Target, a WIYLD domain-containing protein: MAPNPRVTNAYNAMRTLGISDDEVRPVLKRLLKVYGNSWELIEEDNYQTLVHAYFESMEYQVSTNFFYLSIYTSI

Starting antibody Fv: VH: DVQLQESGPGLVKPSQSLSLTCTVTGYLVDFYSYWNWIRQFPGNELEWMGYIDEDGKTNYNPSLKSRISITRDTSKNQFFLQLNPVTTEDTATYYCARILAETGSFAYWGQGTLVTVSA VL: DIKMTQSPSLMSASPGEKVTMTCSASSSIKFVYWYQQKPRSSPKPWIYLTSNLASGVPARFSGSGSGTSYSLTISSMEAEDAATYYCQQSSKGIYTFGAGTKLEIK

Predicted structure:
């Protein structure tokens, strides 16, 4: 069975940002569930919703990385 | 804990320019988000005005098309509204807001700033 | 351009009453968003994607609808629920709010 081309296209779009399929998969699944499988809203504007949702999911990790850098540079 | 705060003059004369600043803390303005201006008129009606994204790309309410400009200064982590020219019908409370993409809602709002346009 | 019409513009309810307010779109939309606003405060996300409660919203609230007709329901009115409620939609990157329903406690 061929892969769903909409999933493949989403992974390809995120790869251009250096984000792996494994990193995208949980975010994409969550968005599809919350958005009622409305692919059009996810695909709109070159997947901007998916891009933003991915980096929102990393908001804690981004803050943690800044926290680590701040600790290293202060000590 | 993302916070947004509006600032700028509270009084502007008709035919002049309205200029507001949104100062963002807890998130980078150039980091994957939509940064919006929304206003609330004295009759309590809300109007989305436009946004600027992480790349500086803008999207405006067509009703404001020729009068609005949204810009940013990433070094200060701020984004700006300019509305020119204004009339008394532009008297409103102006909010800056951020969309949470996972829900699609305006999840973060500033406290709002009243701008009165009066001769 | 999609117009959002809220009804009624003003309503009152006694504690314990069921409250229903409506939001109509001028053409079919996929989702509606609801915001609660109290005096001197910015709007707060209340219901997203038609039926999902925002964080901290009491379980007595619910949202429903499809197509052009959407509603917000409070199963049992509480005094703290007195506020103005706005519906909002997005389509093709354009965001449109209803004019609001002001809900008062009797």
């Amino acid at each position: 069975m061929a892969p769903n081309p909409r999933v493949t296209n989403a992974y390809n779009a995120m790869r251009t940002l250096g984000i792996s399929d494994d990193e995208v998969r949980p975010v994409l699944k969550r968005l599809l569930k919350v958005y009622g499988n409305s692919w059009e809203l996810i695909e709109e504007d070159n997947y901007q919703t998916l891009v933003h949702a991915y980096f929102e999911s990393m908001e804690y990790q981004v803050s943690t990385n800044f926290f680590y850098l701040s600790i290293y540079t202060s000590i | 804990d993302v916070q947004l705060q509006e600032s700028g003059p509270g009084l502007v004369k008709p035919s002049q320019s309205l200029s507001l600043t949104c100062t963002v803390t807890g998130y980078l303005v150039d980091f994957y988000s939509y940064w919006n201006w929304i206003r609330q008129f004295p009759g309590n009606e809300l109007e989305w005005m436009g946004y600027i994204d992480e790349d500086g790309k803008t999207n405006y309410n067509p009703s404001l098309k020729s009068r609005i400009s949204i810009t940013r200064d990433t070094s200060k982590n701020q984004f700006f509204l300019q509305l020119n020219p204004v009339t008394t019908e532009d008297t409103a409370t102006y909010y800056c807001a951020r969309i949470l993409a996972e829900t699609g809602s305006f999840a973060y709002w500033g406290q709002g700033t009243l701008v009165t346009v009066s001769a | 351009d999609i117009k959002m019409t809220q009804s009624p513009s003003l309503m009152s309810a006694s504690p314990g009453e069921k409250v229903t307010m409506t939001c109509s779109a001028s053409s079919s939309i996929k989702f509606v968003y609801w915001y609660q606003q109290k005096p001197r405060s910015s709007p707060k996300p209340w219901i997203y994607l038609t039926s999902n409660l925002a964080s901290g919203v009491p379980a007595r609230f619910s949202g429903s609808g499809s197509g052009t007709s959407y509603s917000l329901t409070i199963s049992s009115m509480e005094a703290e629920d007195a506020a103005t409620y706005y519906c909002q939609q997005s389509s093709k990157g354009i965001y449109t709010f209803g004019a609001g329903t002001k809900l008062e406690i009797k």

The site is mostly helical, spanning target residues Arg30 to Glu59. At the start, VH Phe31 and Tyr32 rest on Phe55, while VH Ala101 lies against His52 and Ala53 and hydrogen-bonds through its backbone to Tyr35 and Glu56. VL covers Val34, Tyr35 and Leu41.

Binder residues are marked VH or VL and numbered sequentially along each chain; unmarked residues are the target's. All structures and effects come from computational prediction, not measurement.

## VH 104 and VL 31

What do VH G104L and VL F31H do together? The mutant is predicted to bind more tightly and becomes the current lead. VH Gly104 only grazes Tyr35, whereas leucine packs against both Tyr35 and Leu41. VL His31 largely gives up the phenylalanine's contact with that pair. The leucine plausibly takes over this hydrophobic patch, though neither substitution is tested alone.

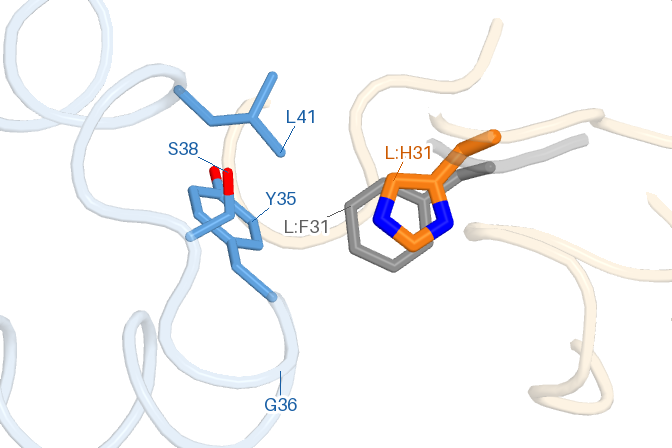
VL F31H beside Tyr35, Ser38 and Leu41, with the old side chain gray, the new one orange and target residues blue. Only one of the repeated predictions is pictured each time, with dashes for its possible hydrogen bonds; only those that persist from model to model count as bonds in the text.

## VH 26 and VL 49

How does VH G26T fare with VL L49V? Predicted binding is about the same, so the current lead stays. Neither residue at VH 26 keeps steady contact with the target. The shorter VL Val49 holds Tyr35 but loses Val34, which VL Tyr48 picks up, perhaps in compensation.

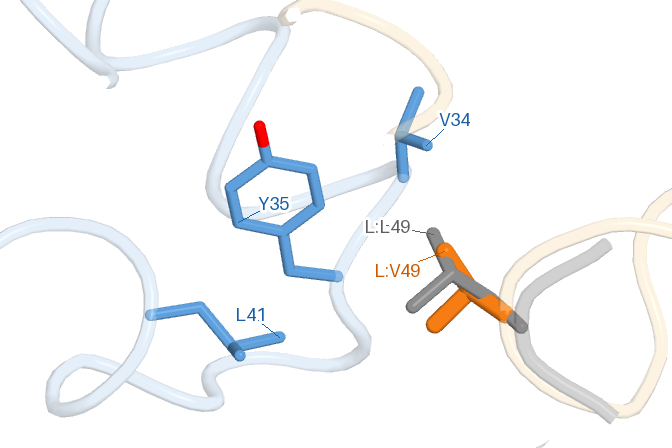
VL L49V with Val34, Tyr35 and Leu41.

## VH 33 and VH 55

What follows from VH S33T and D55N? Tighter binding is predicted, and both are carried forward. VH Ser33 scarcely reaches His52, but the threonine's backbone hydrogen-bonds to it. VH Arg98 gains a salt bridge with Glu56, while VH Tyr32 and Glu54 stop packing on His52. VH 55 makes no steady contact either way, although removing its negative charge may suit this acidic site.

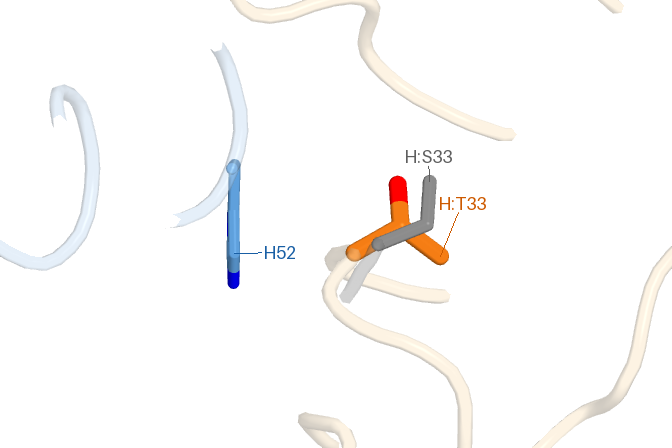
VH S33T with His52.

## VH 100 and VH 101

What happens with VH L100I and A101T? This mutant is predicted to bind more weakly and is dropped. Isoleucine loses most of the leucine's packing on Glu56. Threonine keeps the alanine's contacts and adds others with Thr49 and Glu56, but VH Glu102 loses its Arg30 salt bridge and its backbone bond to Glu56. Extra bulk may unsettle the loop.

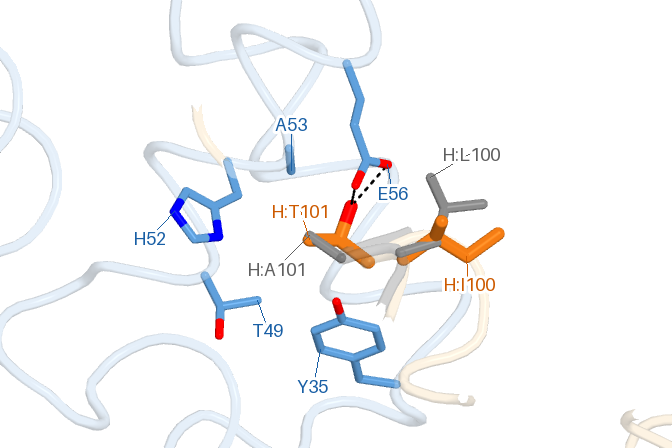
VH A101T and L100I with Tyr35, Thr49, His52, Ala53 and Glu56.

## VH 27 and VH 101

How about VH Y27W with A101R? Much weaker binding is predicted, and the current lead stands. Tryptophan packs on Glu59 but lacks the tyrosine's hydrogen bond to it. Arginine reaches Thr49 and leaves Ala53, the binder shifts position, and the salt bridge from VH Arg98 to Glu56 breaks. The long side chain probably fits poorly where alanine sits.

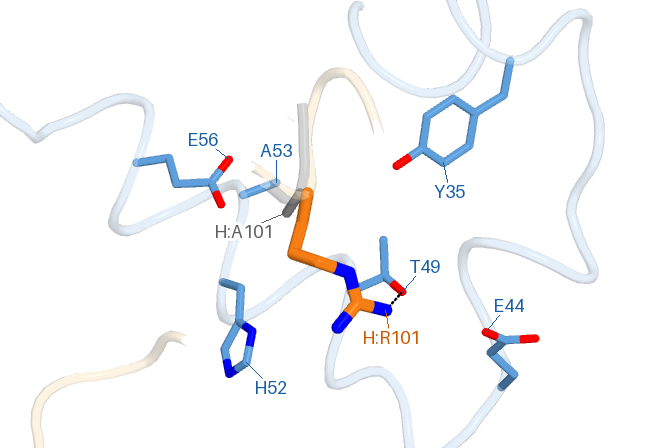
VH A101R among Tyr35, Thr49, His52, Ala53 and Glu56.

## VH 27 and VH 104

Where do VH Y27Q and L104F lead? Predicted binding is essentially unchanged, and neither is kept. Glutamine preserves the hydrogen bond to Glu59, and VH Phe31 supplies packing there in place of the tyrosine. VH Phe104 retains Leu41 but loses Tyr35. Both positions appear to allow some variation.

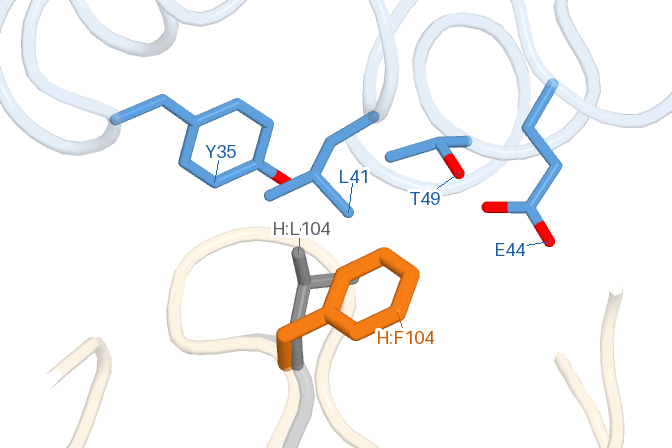
VH L104F with Tyr35, Leu41, Glu44 and Thr49.

## VH 26 and VH 34

What comes of VH G26S and Y34E? The pair is predicted to bind more weakly and is set aside. VH Ser26 adds a backbone hydrogen bond to Tyr68. VH Glu34 still touches His52 but loses the tyrosine's hydrogen bond to Asp45 and its packing on Gln48. A carboxylate near Asp45 may also be repelled.

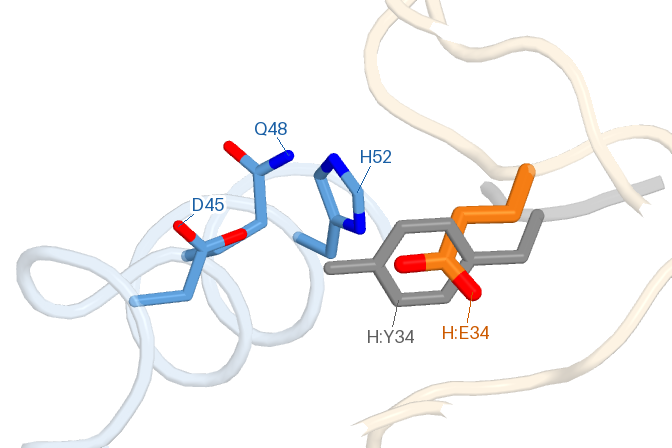
VH Y34E with Asp45, Gln48 and His52.

## VH 31 and VH 32

What is the effect of VH F31D and Y32D? The mutant is predicted to bind far more weakly and is discarded. It cannot be placed reliably on the target, so its contacts are unknown. The original rings cover Phe55 and Val51, a hydrophobic surface that short, charged aspartates would be expected to suit poorly.

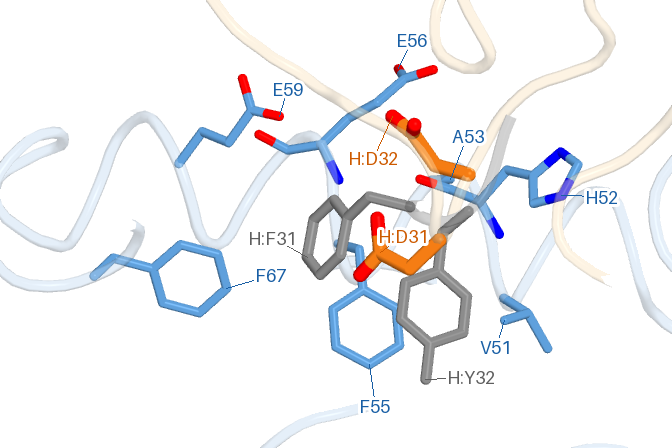
VH F31D and Y32D laid onto the earlier design's pose, near Val51, Phe55, Glu56 and Glu59.

## VH 100 and VL 49

How does the binder respond to VH L100H and VL L49M? Predicted binding weakens, so the current lead remains. Histidine keeps the packing on Glu56 and adds a hydrogen bond, while methionine trades Val34 for Leu41. Elsewhere, VH Tyr34 and Lys57 both lose their links to Asp45, which may outweigh the local gains.

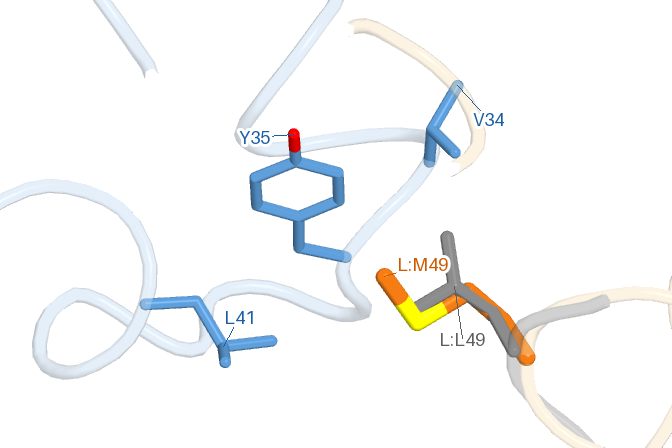
VL L49M with Val34, Tyr35 and Leu41.

## VH 101 and VH 104

What if VH A101R is paired with L104F? Binding is predicted to be much weaker, and the mutant is not kept. Its placement is too uncertain to show what replaces the alanine's fit against His52 and Ala53 or the leucine's against Tyr35 and Leu41. Since VH L104F is tolerated alongside Y27Q, the arginine is the likelier cause.

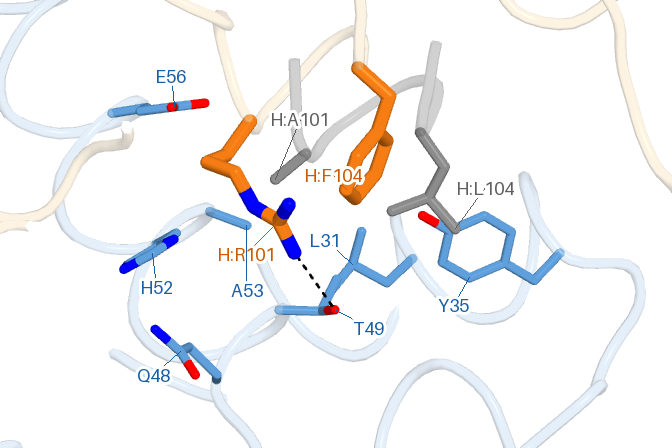
VH A101R and L104F with Tyr35, Thr49, His52, Ala53 and Glu56.

## VH 34 and VL 95

What do VH Y34K and VL Y95R bring? This mutant is predicted to bind more tightly and becomes the current lead. Lysine keeps His52 but gives up the tyrosine's contacts with Asp45 and Gln48, and VH Asp53 gains a hydrogen bond to Gln48. VL 95 has no steady contact before or after. Glutamate at VH 34 makes much the same trade with the opposite outcome, so contacts do not explain the gain; added positive charge near an acidic surface might.

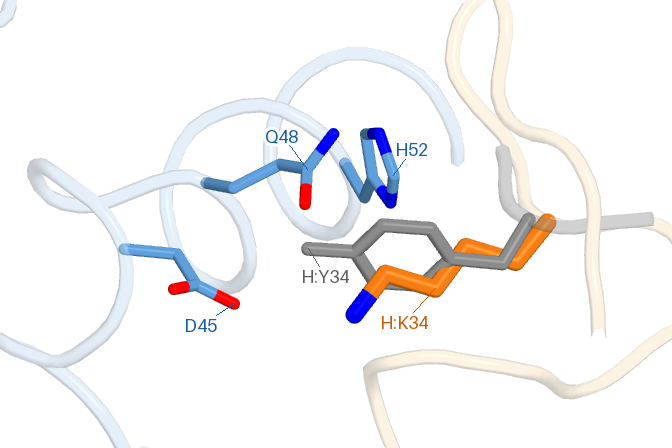
VH Y34K with Asp45, Gln48 and His52.

## VH 54 and VH 101

How do VH E54L and A101Y fare? Far weaker binding is predicted, and both are dropped. Leucine loses the glutamate's hydrogen bond and packing with His52. Tyrosine keeps the alanine's contacts, reaches Thr49 and hydrogen-bonds to His52, yet VH Asp53 loses its bond to Gln48 and VH Glu102 its packing on Arg30. Crowding, the missing glutamate or both could be responsible.

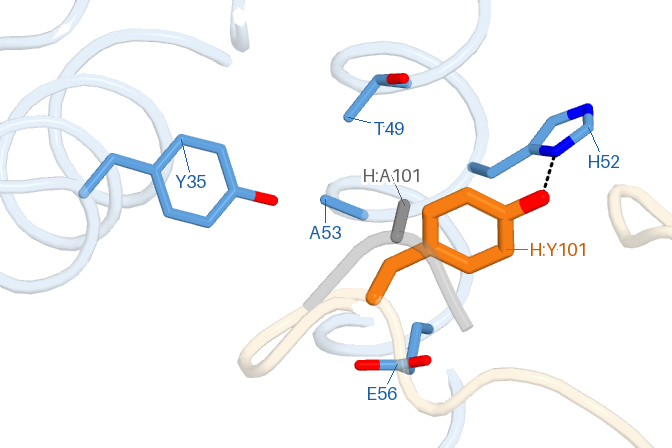
VH A101Y with Tyr35, Thr49, His52, Ala53 and Glu56.

## VH 51 and VH 100

What results from VH Y51G and L100I? Predicted binding hardly moves, and the current lead stays. Glycine removes only a glancing contact with Asp45, and isoleucine again loosens the packing on Glu56. This tolerance suggests that the threonine is the costlier half of VH L100I with A101T.

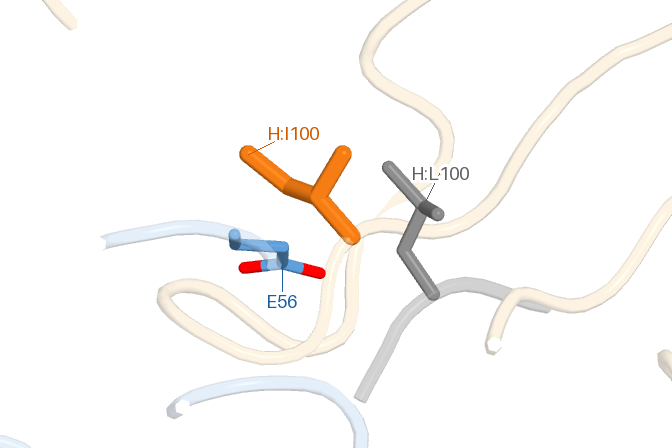
VH L100I with Glu56.

## VH 99 and VL 31

What happens with VH I99L and VL H31Y? The mutant is predicted to bind about as tightly and is not adopted. Either residue at VH 99 merely brushes Glu56. VL Tyr31 preserves the histidine's hydrogen bond to the Tyr35 backbone and adds packing on Leu41, with no evident benefit.

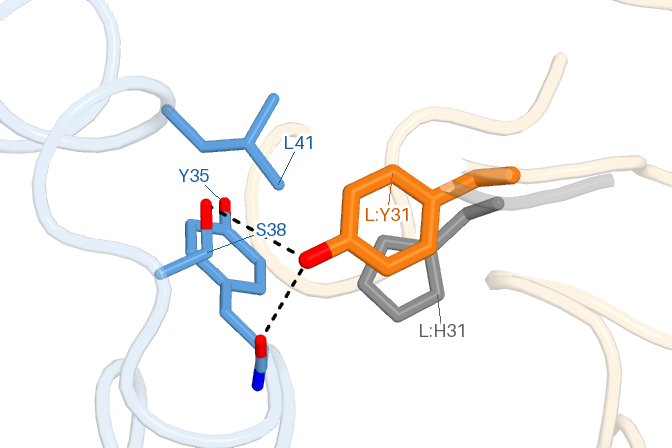
VL H31Y with Tyr35, Ser38 and Leu41.

## VH 32 and VH 104

What do VH Y32Q and L104V do? Predicted binding is much weaker, so neither is retained. Glutamine still touches Val51 and Phe55, but a polar amide probably covers them less well than a ring. The shorter valine holds Tyr35 and loses Leu41. Either change could account for the drop.

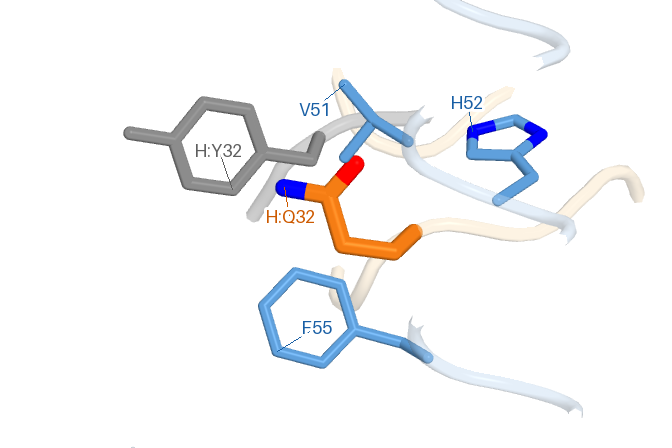
VH Y32Q with Val51, His52 and Phe55.

## What the target favors

The best design carries VH S33T, Y34K, D55N and G104L with VL F31H and Y95R. It is predicted to bind far more tightly than the starting Fv, with a confidently modelled interface.

Its sequence: VH: DVQLQESGPGLVKPSQSLSLTCTVTGYLVDFYTKWNWIRQFPGNELEWMGYIDENGKTNYNPSLKSRISITRDTSKNQFFLQLNPVTTEDTATYYCARILAETLSFAYWGQGTLVTVSA VL: DIKMTQSPSLMSASPGEKVTMTCSASSSIKHVYWYQQKPRSSPKPWIYLTSNLASGVPARFSGSGSGTSYSLTISSMEAEDAATYYCQQSSKGIRTFGAGTKLEIK

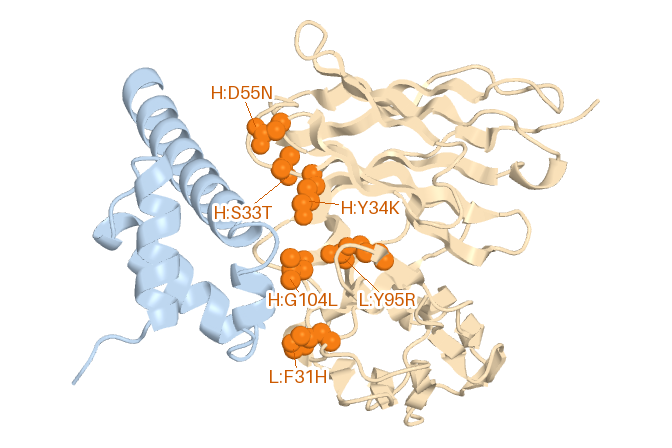
The final complex, with the target pale blue, the binder pale orange and side chains that differ from the start as orange spheres.

Because substitutions come in pairs, preferences at single positions are inferences. The predictions favor aromatic rings at VH 31 and 32 over Phe55 and Val51, and a hydrophobic side chain at VH 104 long enough to reach Leu41. They favor a small alanine at VH 101, against His52 and Ala53, with its backbone bonded to Tyr35 and Glu56.

Around this core, the favored design has hydrogen-bonding side chains at VH 27 for Glu59, VH 54 for His52 and VL 31 for the Tyr35 backbone. VH Glu102 pairs with Arg30, VH Arg98 pairs with Glu59, and VL Leu49 covers Val34 and Tyr35.

The predictions argue against bulk at VH 101, polar replacements for the rings at VH 31 and 32, and added acidic residues at VH 31, 32 or 34. They also favor preserving neighboring interactions over simply adding contacts.